The target was the HTH arsR-type domain-containing protein from Candidatus Pacearchaeota, and the binder was a minibinder of 66 residues.

Target sequence: MKNDNEMNKSLFLEQLGDTPQLRVLDFLIDNHFFDFPITAIAKGSFVSYNSLRKFFPSMINSGVVAITRRIGKSDYYRLNINHLFVKNLMRLDWSLALSGGKNNSTDEIPVLA

Starting binder sequence: MSKAYEIKLRVIAEKIRRRYKKSSPEDRKIIIKNIKEDIDFYETDGDDFSPEYIEMLKEFLKEVKQ

Predicted complex (target, then binder):
Amino acid sequence: MKNDNEMNKSLFLEQLGDTPQLRVLDFLIDNHFFDFPITAIAKGSFVSYNSLRKFFPSMINSGVVAITRRIGKSDYYRLNINHLFVKNLMRLDWSLALSGGKNNSTDEIPVLA
Amino acid sequence: MSKAYEIKLRVIAEKIRRRYKKSSPEDRKIIIKNIKEDIDFYETDGDDFSPEYIEMLKEFLKEVKQ
């Protein structure tokens, strides 16, 4: 059975495309108040660890993702909301939620006359 | 306000509360800092899409700061 945390996260992906990079961004936007080790990011974004390791360094280097702290041997990461690109992505994510309810009424089914 | 927007606000508020309650003092400080950064961002950059979101975040800060 699916839990509520996995429902409807794909609106962002439906509009922008379903790629590993966008899956990670979608997860980090939804959870930007928290930080995570890389393994939790892979798990939460439904991206394989191998795939994530290929592009995650570039997200760190560009400043889209920031290291927040180290706990034991693990670095923790979060979305950098001070980055202009991130600010615009979060704004786009909110606009999907704002517009998602305008089609709530009216079923129009084609009928042969 | 759209129903999808209301649901998103409720989901976010619940997620923040649950994570905050289970968090260490160090993690709680990080969550508070991140919430304040969001409020500053939306208030400074004039994000017209999120007045209810900002209000929800401010209410959470009142609940836990004192």

Every structure and every outcome described here was computed by a structure prediction model, and none has been tested at the bench.

The first candidate carried S2P and I16F. In the starting design, the incumbent at this point, binder S2 lay in the loop before helix 1 and its side chain hydrogen-bonded to the backbone of target A97 and L98, while I16, in helix 1, rested against target F33. So, the S2P and I16F candidate versus the incumbent: the two were predicted to bind about the same, and the starting design was kept. P2 still touched target L98 but had lost the hydrogen bonds, as expected of a side chain with no hydroxyl, and F16 stayed against F33. Binder K8 gained a salt bridge with target D30, which may have offset part of the loss.

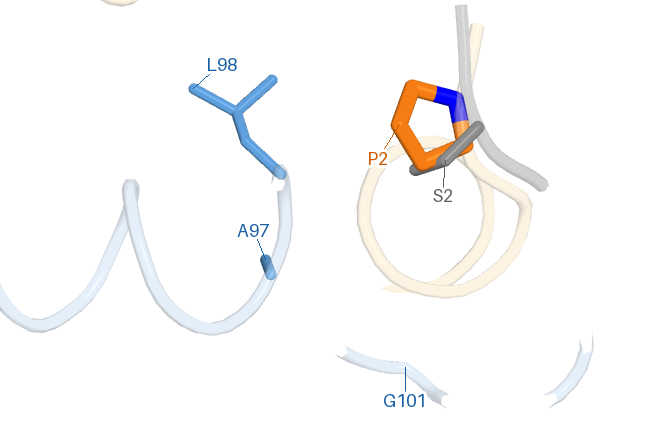
Close-up of S2P with target residues A97, L98 and G101 in blue, the old side chain in gray and the new one in orange. Here and below, any dashes link polar atoms that lie close in one sampled model; the text goes by what most predictions agree on, which may be fewer bonds.

The second candidate, again built on the starting design, combined I16L and Y20H. Binder I16 met target F33 as before, and Y20, near the end of helix 1, had no lasting contact with the target. Next to the incumbent, this candidate was predicted to bind the target about equally well, so the starting design remained in place. L16 reached both F33 and F34, and H20 was as detached as the tyrosine had been. Leucine and isoleucine are both greasy and equal in size, which probably explains why so little changed.

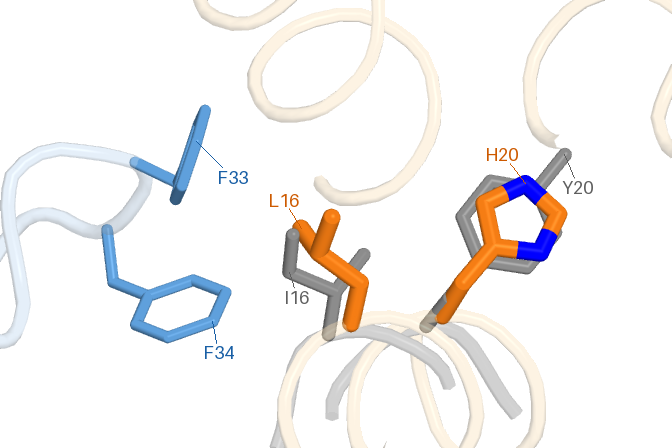
Close-up of I16L and Y20H with target residues F33 and F34.

The third candidate introduced F41L and F49Q. Binder F41, in helix 2, lay over target K87, and F49, in the loop between helices 2 and 3, touched target R91 and L98. When F41L and F49Q were introduced into the incumbent, binding to the target was predicted to improve, and the double variant became the new incumbent. L41 kept its contact with K87 and added one with target I81, a pairing of two aliphatic side chains that may have helped. Q49 kept only L98. The two substitutions were not separated, so neither can be credited alone.

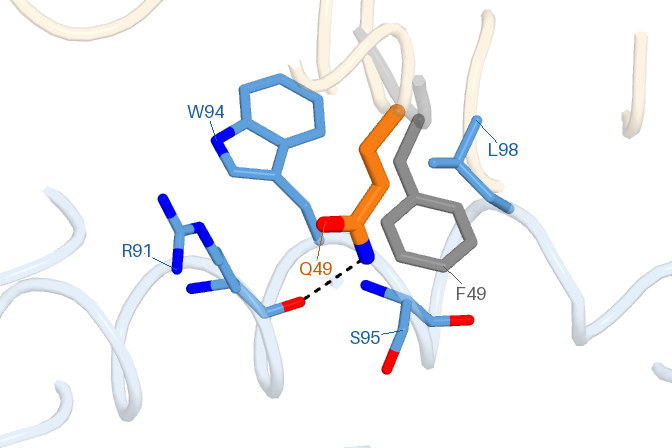
Close-up of F49Q with target residues R91, W94, S95 and L98.

The fourth candidate carried K3E and Y53F. Binder K3, at the start of helix 1, touched target T106. Y53, in helix 3, hydrogen-bonded to target H32 and lay against F33 and W94. The interface of this candidate was judged likely worse than that of the incumbent, which was retained. E3 had no lasting contact, and F53 touched only F33. Phenylalanine lacks the hydroxyl of tyrosine, so the loss of the bond to H32 is a likely contributor, although binder Y42 formed a hydrogen bond to H32 instead and several contacts elsewhere also shifted.

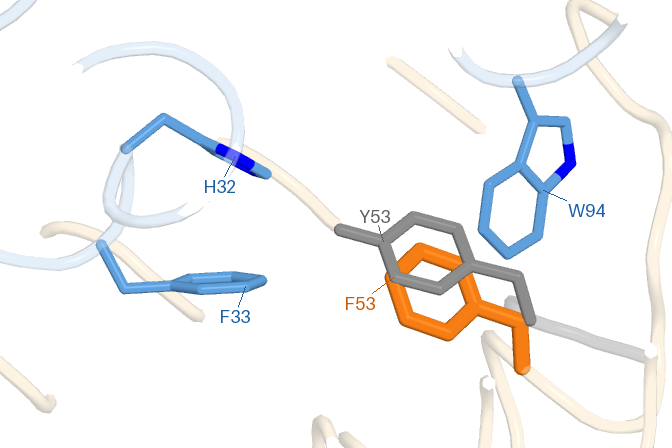
Close-up of Y53F with target residues H32, F33 and W94.

The fifth candidate paired S2V with K15M. Binder S2 hydrogen-bonded to the backbone of target A97. K15, in helix 1, did the same to the backbone of D30, hydrogen-bonded to N31 and lay along F34. The predicted affinity of the S2V and K15M candidate for the target decreased greatly, and the incumbent stood. The model did not settle on a reliable placement for this binder, so its new contacts cannot be read. Both substitutions replaced a polar side chain with one unable to make the same hydrogen bonds, a plausible cause that cannot be divided between them.

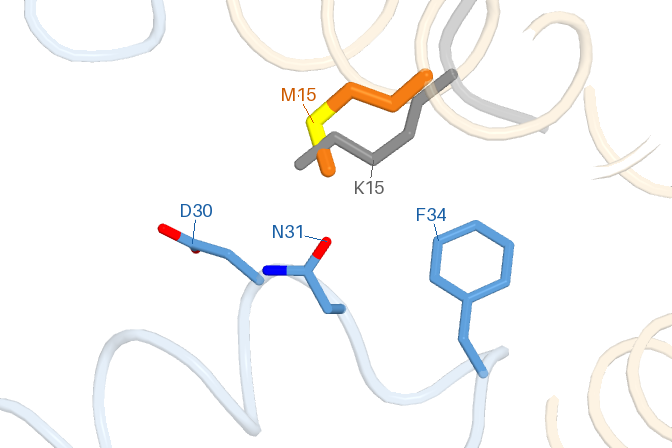
Close-up of K15M with target residues D30, N31 and F34.

The sixth candidate contained D27R and D45S. Binder D27, at the start of helix 2, formed a salt bridge with target R69, while D45, in the loop after that helix, had no lasting contact in the incumbent. So, the D27R and D45S candidate versus the incumbent: it was predicted to bind far more weakly, and it was not carried forward. R27 found a new partner in target D35 but sat close to R69, and S45 touched nothing. Repulsion between the two arginines probably outweighed the new salt bridge, even with K15 gaining one to D30.

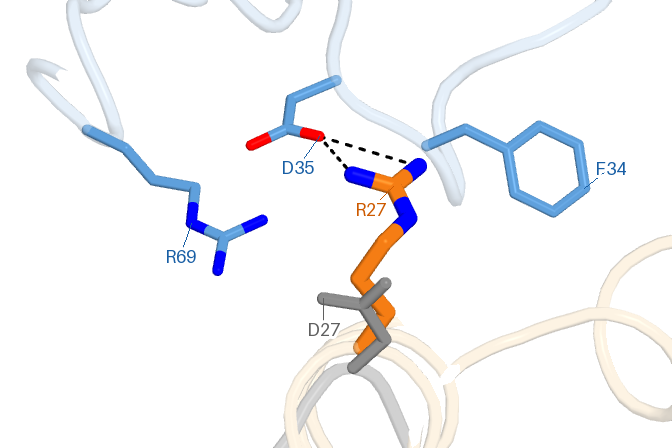
Close-up of D27R with target residues F34, D35 and R69.

The seventh candidate brought together I35W and D45F. Binder I35, midway along helix 2, rested on target F33, and D45 again had no lasting contact. Next to the incumbent, the candidate was predicted to bind the target far worse, and the incumbent was left unchanged. No dependable pose emerged, so the new side chains cannot be assigned contacts. Tryptophan is much larger than isoleucine and may have been too bulky for the space beside F33, but D45F changed at the same time and could have contributed.

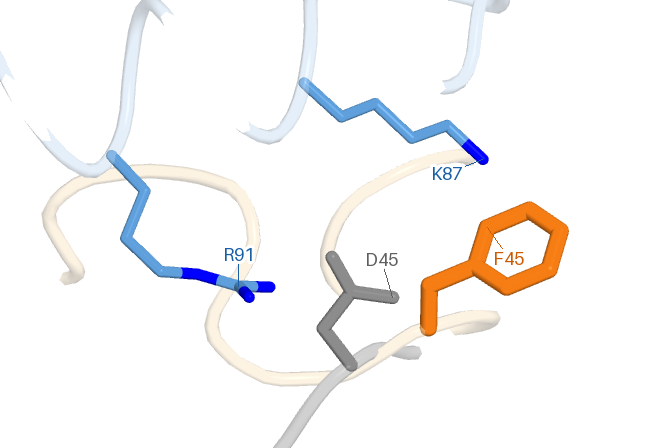
Close-up of D45F with target residues K87 and R91.

The eighth candidate combined R19K and I31V. Both binder residues, R19 late in helix 1 and I31 in helix 2, lay against target F34. When R19K and I31V were introduced into the incumbent, binding to the target was predicted to decline, and the incumbent was kept. K19 and V31 each still touched F34. The one recorded loss was elsewhere, in the hydrogen bond from K15 to the backbone of target D30. These contacts do little to explain the result.

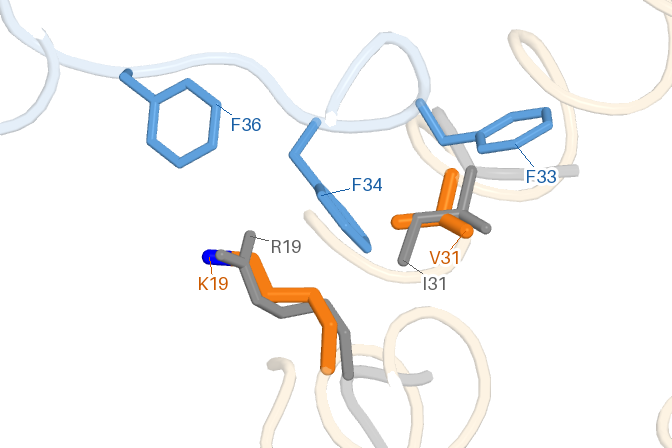
Close-up of R19K and I31V with target residues F33, F34 and F36.

The ninth candidate carried S2T and D38E. Binder S2 hydrogen-bonded to the backbone of target A97, and D38, in helix 2, hydrogen-bonded to H32 while touching H32 and F33. The interface of this candidate was judged likely better than that of the incumbent, and it became the new incumbent. T2 hydrogen-bonded to the backbone of both A97 and L98 and also touched L98, G101 and K102. E38 kept its bond to H32 and exchanged F33 for I81. Threonine retains the hydroxyl of serine and adds a methyl group, which probably accounts for the wider contact at position 2; the share due to D38E is unknown.

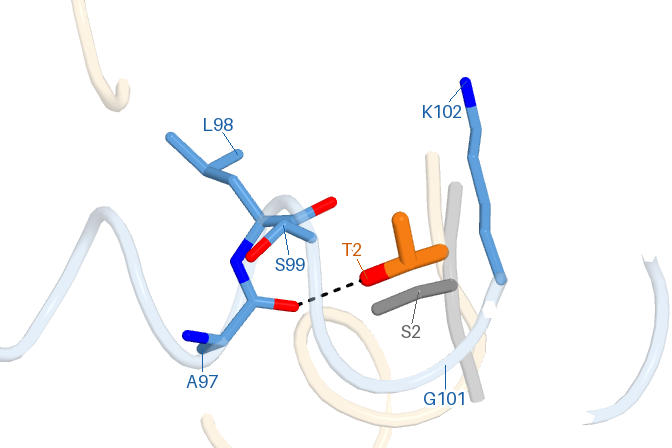
Close-up of S2T with target residues A97, L98, S99, G101 and K102.

The tenth candidate introduced Y5F and I35G. Binder Y5, in helix 1, lay against target W94 and L98, and its backbone hydrogen-bonded to that of A97. I35 still rested on F33. The predicted affinity of the candidate for the target decreased greatly, so the incumbent remained. F5 covered W94, A97 and L98 without the backbone bond, whereas G35 made only marginal contact with F33. The missing side chain at position 35 is a reasonable suspect, since glycine offers almost nothing to a hydrophobic contact, but the pair was not separated.

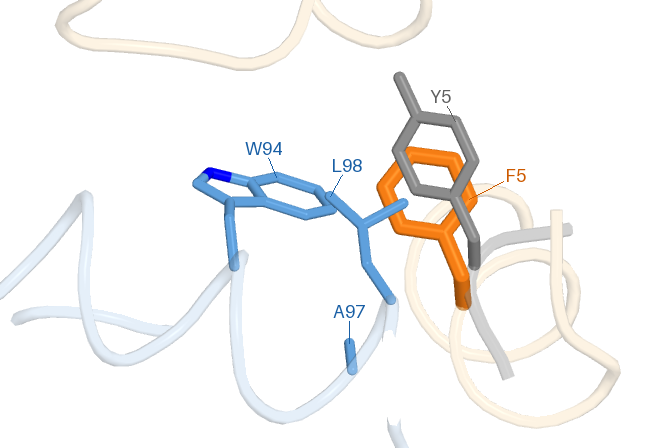
Close-up of Y5F with target residues W94, A97 and L98.

The eleventh candidate combined T2V and K3R. Binder T2 held the hydrogen bonds and contacts just described, and K3 only grazed target G101. So, the T2V and K3R candidate versus the incumbent: it was predicted to bind more weakly, and the incumbent was retained. Neither V2 nor R3 had a lasting contact with the target, and Q49 lost both its hydrogen bond to the backbone of R91 and its contact with L98. Valine is close to threonine in shape but has no hydroxyl, so the lost hydrogen bonds probably mattered.

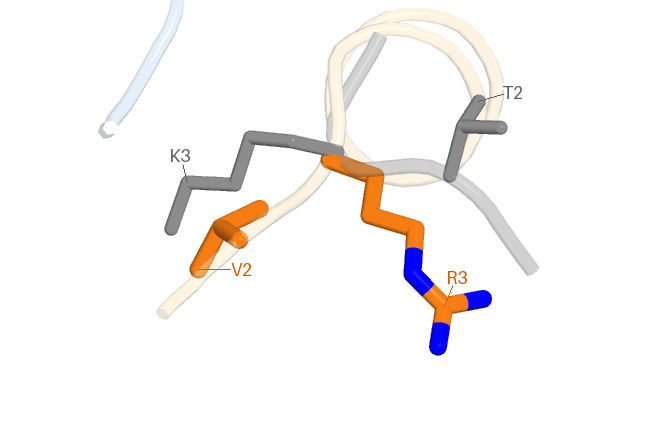
Close-up of T2V and K3R, with the old binder laid onto the new pose and no target residue close enough to be drawn.

The twelfth candidate contained E37V and L41F. Binder E37, in helix 2, formed a salt bridge with target R78, hydrogen-bonded to N82 and touched I81. L41, one turn further along, lay against I81 and K87. Next to the incumbent, the candidate was predicted to bind the target far worse, and it was set aside. V37 had no lasting contact, and F41 kept only K87. An uncharged valine cannot pair with R78, which is the likeliest source of the loss, although the return to phenylalanine at position 41 may have added to it.

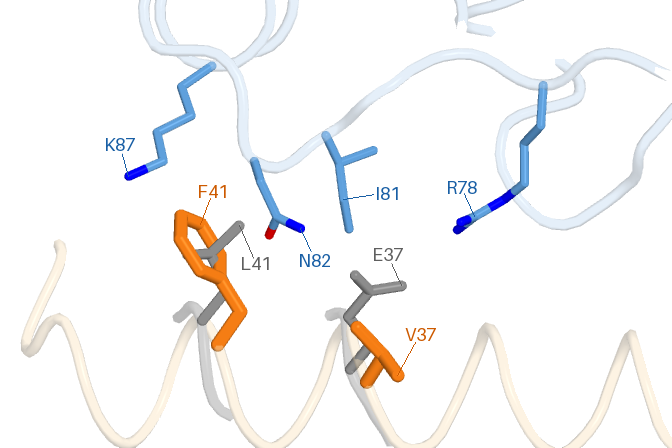
Close-up of L41F and E37V with target residues R78, I81, N82 and K87.

The thirteenth candidate made four substitutions, Y5A, V11K, D27T and I35V. Binder Y5 touched target W94 and L98 and made its backbone bond to A97; V11, in helix 1, had no lasting contact; D27 formed its salt bridge with R69; and I35 rested on F33. When the four were introduced into the incumbent, binding to the target was predicted to improve, and the candidate became the new incumbent. A5 touched A97 and L98, K11 remained free of the target, T27 hydrogen-bonded to R69, and V35 stayed on F33. K15 gained a salt bridge with D30, but I12 lost its contacts with F33 and W94. The contacts alone do not explain the gain, and it cannot be assigned to any one substitution.

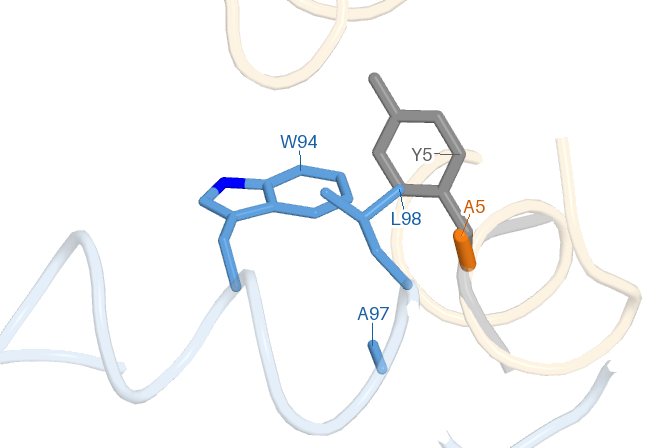
Close-up of Y5A with target residues W94, A97 and L98.

The fourteenth candidate carried I7Y, I30N and Q49M. Binder I7, in helix 1, had no lasting contact; I30, in helix 2, only grazed target D35 and R69; and Q49 touched R91 and hydrogen-bonded to its backbone. The interface of this candidate was judged likely worse than that of the incumbent, which was kept. Y7 was still without contact, N30 grazed R69 alone, and M49 touched R91 without the hydrogen bond. Methionine cannot replace the polar amide of glutamine, which may be part of the reason.

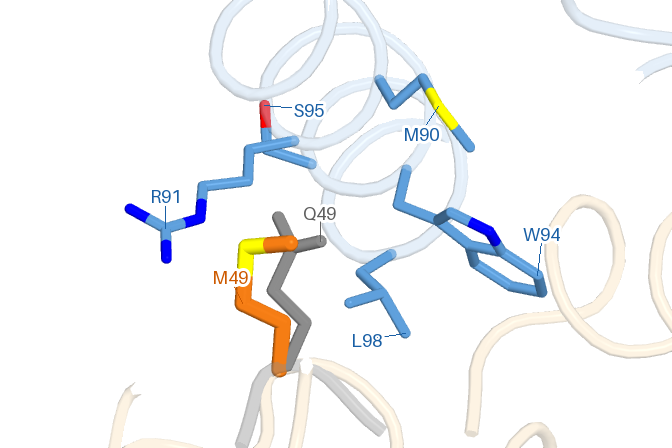
Close-up of Q49M with target residues M90, R91, W94, S95 and L98.

The fifteenth candidate paired I7V with I31M. Binder I7 had no lasting contact, and I31 lay against target F34. The predicted affinity of the candidate for the target decreased, and the incumbent stood. V7 remained without contact and M31 still met F34, while Q49 lost its hydrogen bond to the backbone of R91. The contacts offer no clear explanation.

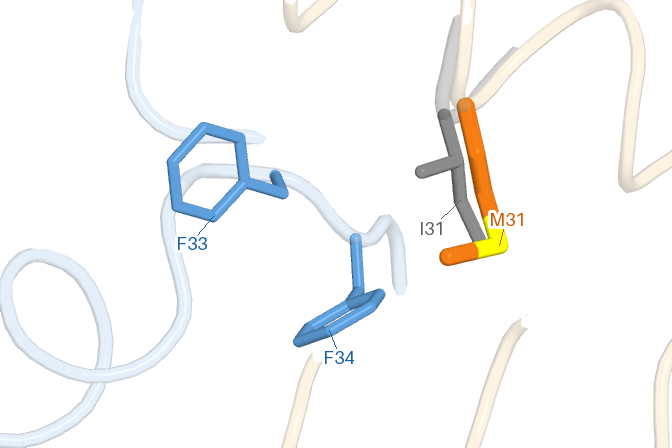
Close-up of I31M with target residues F33 and F34.

The sixteenth candidate combined I30G and V35L. Binder I30 grazed target D35 and R69, and V35 rested on F33. So, the I30G and V35L candidate versus the incumbent: the two were predicted to bind about the same, and the incumbent was not replaced. G30 had no lasting contact, L35 stayed on F33, and I12 regained its contact there. Leucine and valine are both hydrophobic and of moderate size, which probably explains why position 35 accepted the exchange.

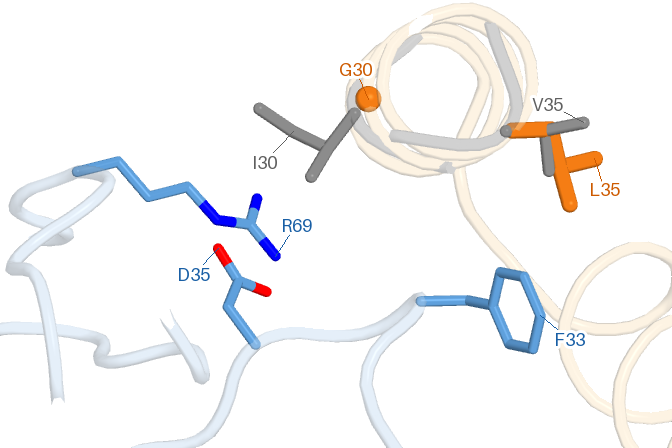
Close-up of V35L and I30G with target residues F33, D35 and R69.

The seventeenth candidate introduced I30M, I39A and D47E. Binder I30 grazed target D35 and R69; I39, also in helix 2, had no lasting contact; and D47, in the loop after it, formed a salt bridge with R91. Next to the incumbent, the candidate was predicted to bind the target better, and it became the new incumbent. M30 lay firmly against D35 and R69, A39 was still without contact, and E47 lost the salt bridge. The longer side chain of methionine may have helped by reaching further over the target, but the three substitutions were not separated.

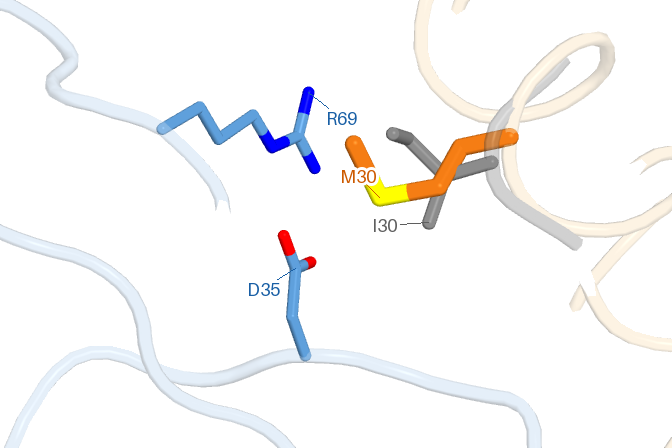
Close-up of I30M with target residues D35 and R69.

The eighteenth candidate carried I16L and L61V. Binder I16 rested on target F33, and L61, in helix 3, had no lasting contact. When I16L and L61V were introduced into the incumbent, binding to the target was predicted to improve, and the candidate was carried forward. L16 touched both F33 and F34, I12 regained F33, and E38 lost its contact with F33. V61 stayed clear of the target. The broader hydrophobic contact at position 16 may have contributed, although the same leucine had made no clear difference in the starting design.

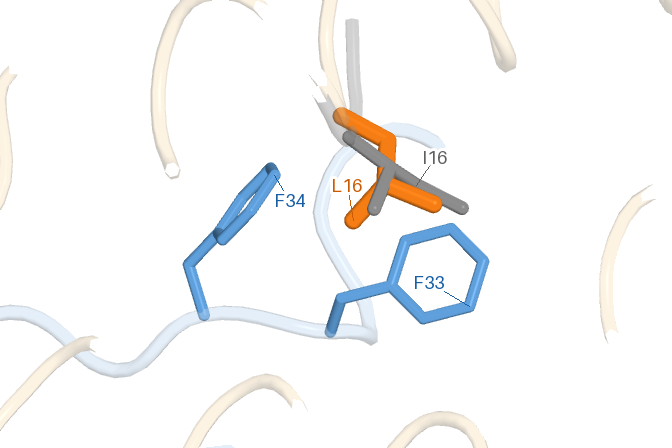
Close-up of I16L with target residues F33 and F34.

This eighteenth candidate was the overall best design, and its predicted binding was far better than that of the starting design.

Final binder sequence: MTKAAEIKLRKIAEKLRRRYKKSSPETRKMIIKNVKEEADLYETDGEDQSPEYIEMLKEFVKEVKQ

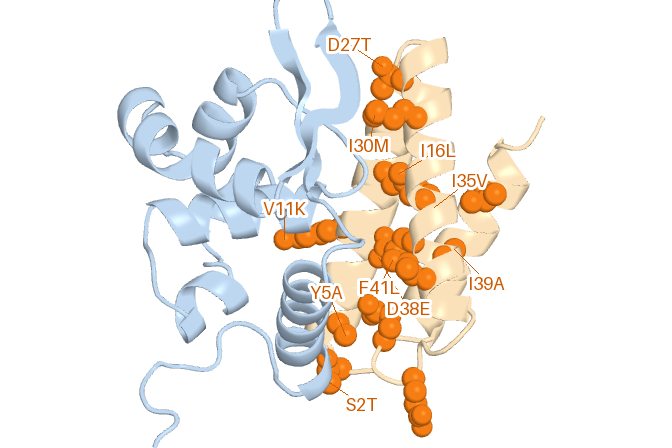
The whole final complex, with the target in pale blue, the binder in pale orange and the side chains that differ from the start shown as orange spheres.

The predictions favor a binder that covers target F33 and F34 with hydrophobic side chains of moderate size. Positions 12, 16, 31, 35 and 57 do this in the final design. At position 35, valine and leucine were tolerated, whereas the candidates with tryptophan or glycine fell far behind. Position 31 is best left as isoleucine, since both candidates that changed it ranked lower, though each also changed another residue.

Around this core, the target calls for matched polar groups. The predictions favor an acid at position 37 facing R78, a lysine at position 15 near D30 and N31, and a tyrosine at position 53 for H32. At position 27, aspartate or threonine suits R69, and arginine is best avoided. A small side chain with a hydroxyl, preferably threonine, suits position 2 beside A97 and L98; valine there accompanied two losses, while proline came out even. Leucine at position 41 and glutamine at position 49 are also favored, with less certainty because they arrived together. Methionine at position 30 carries the same doubt.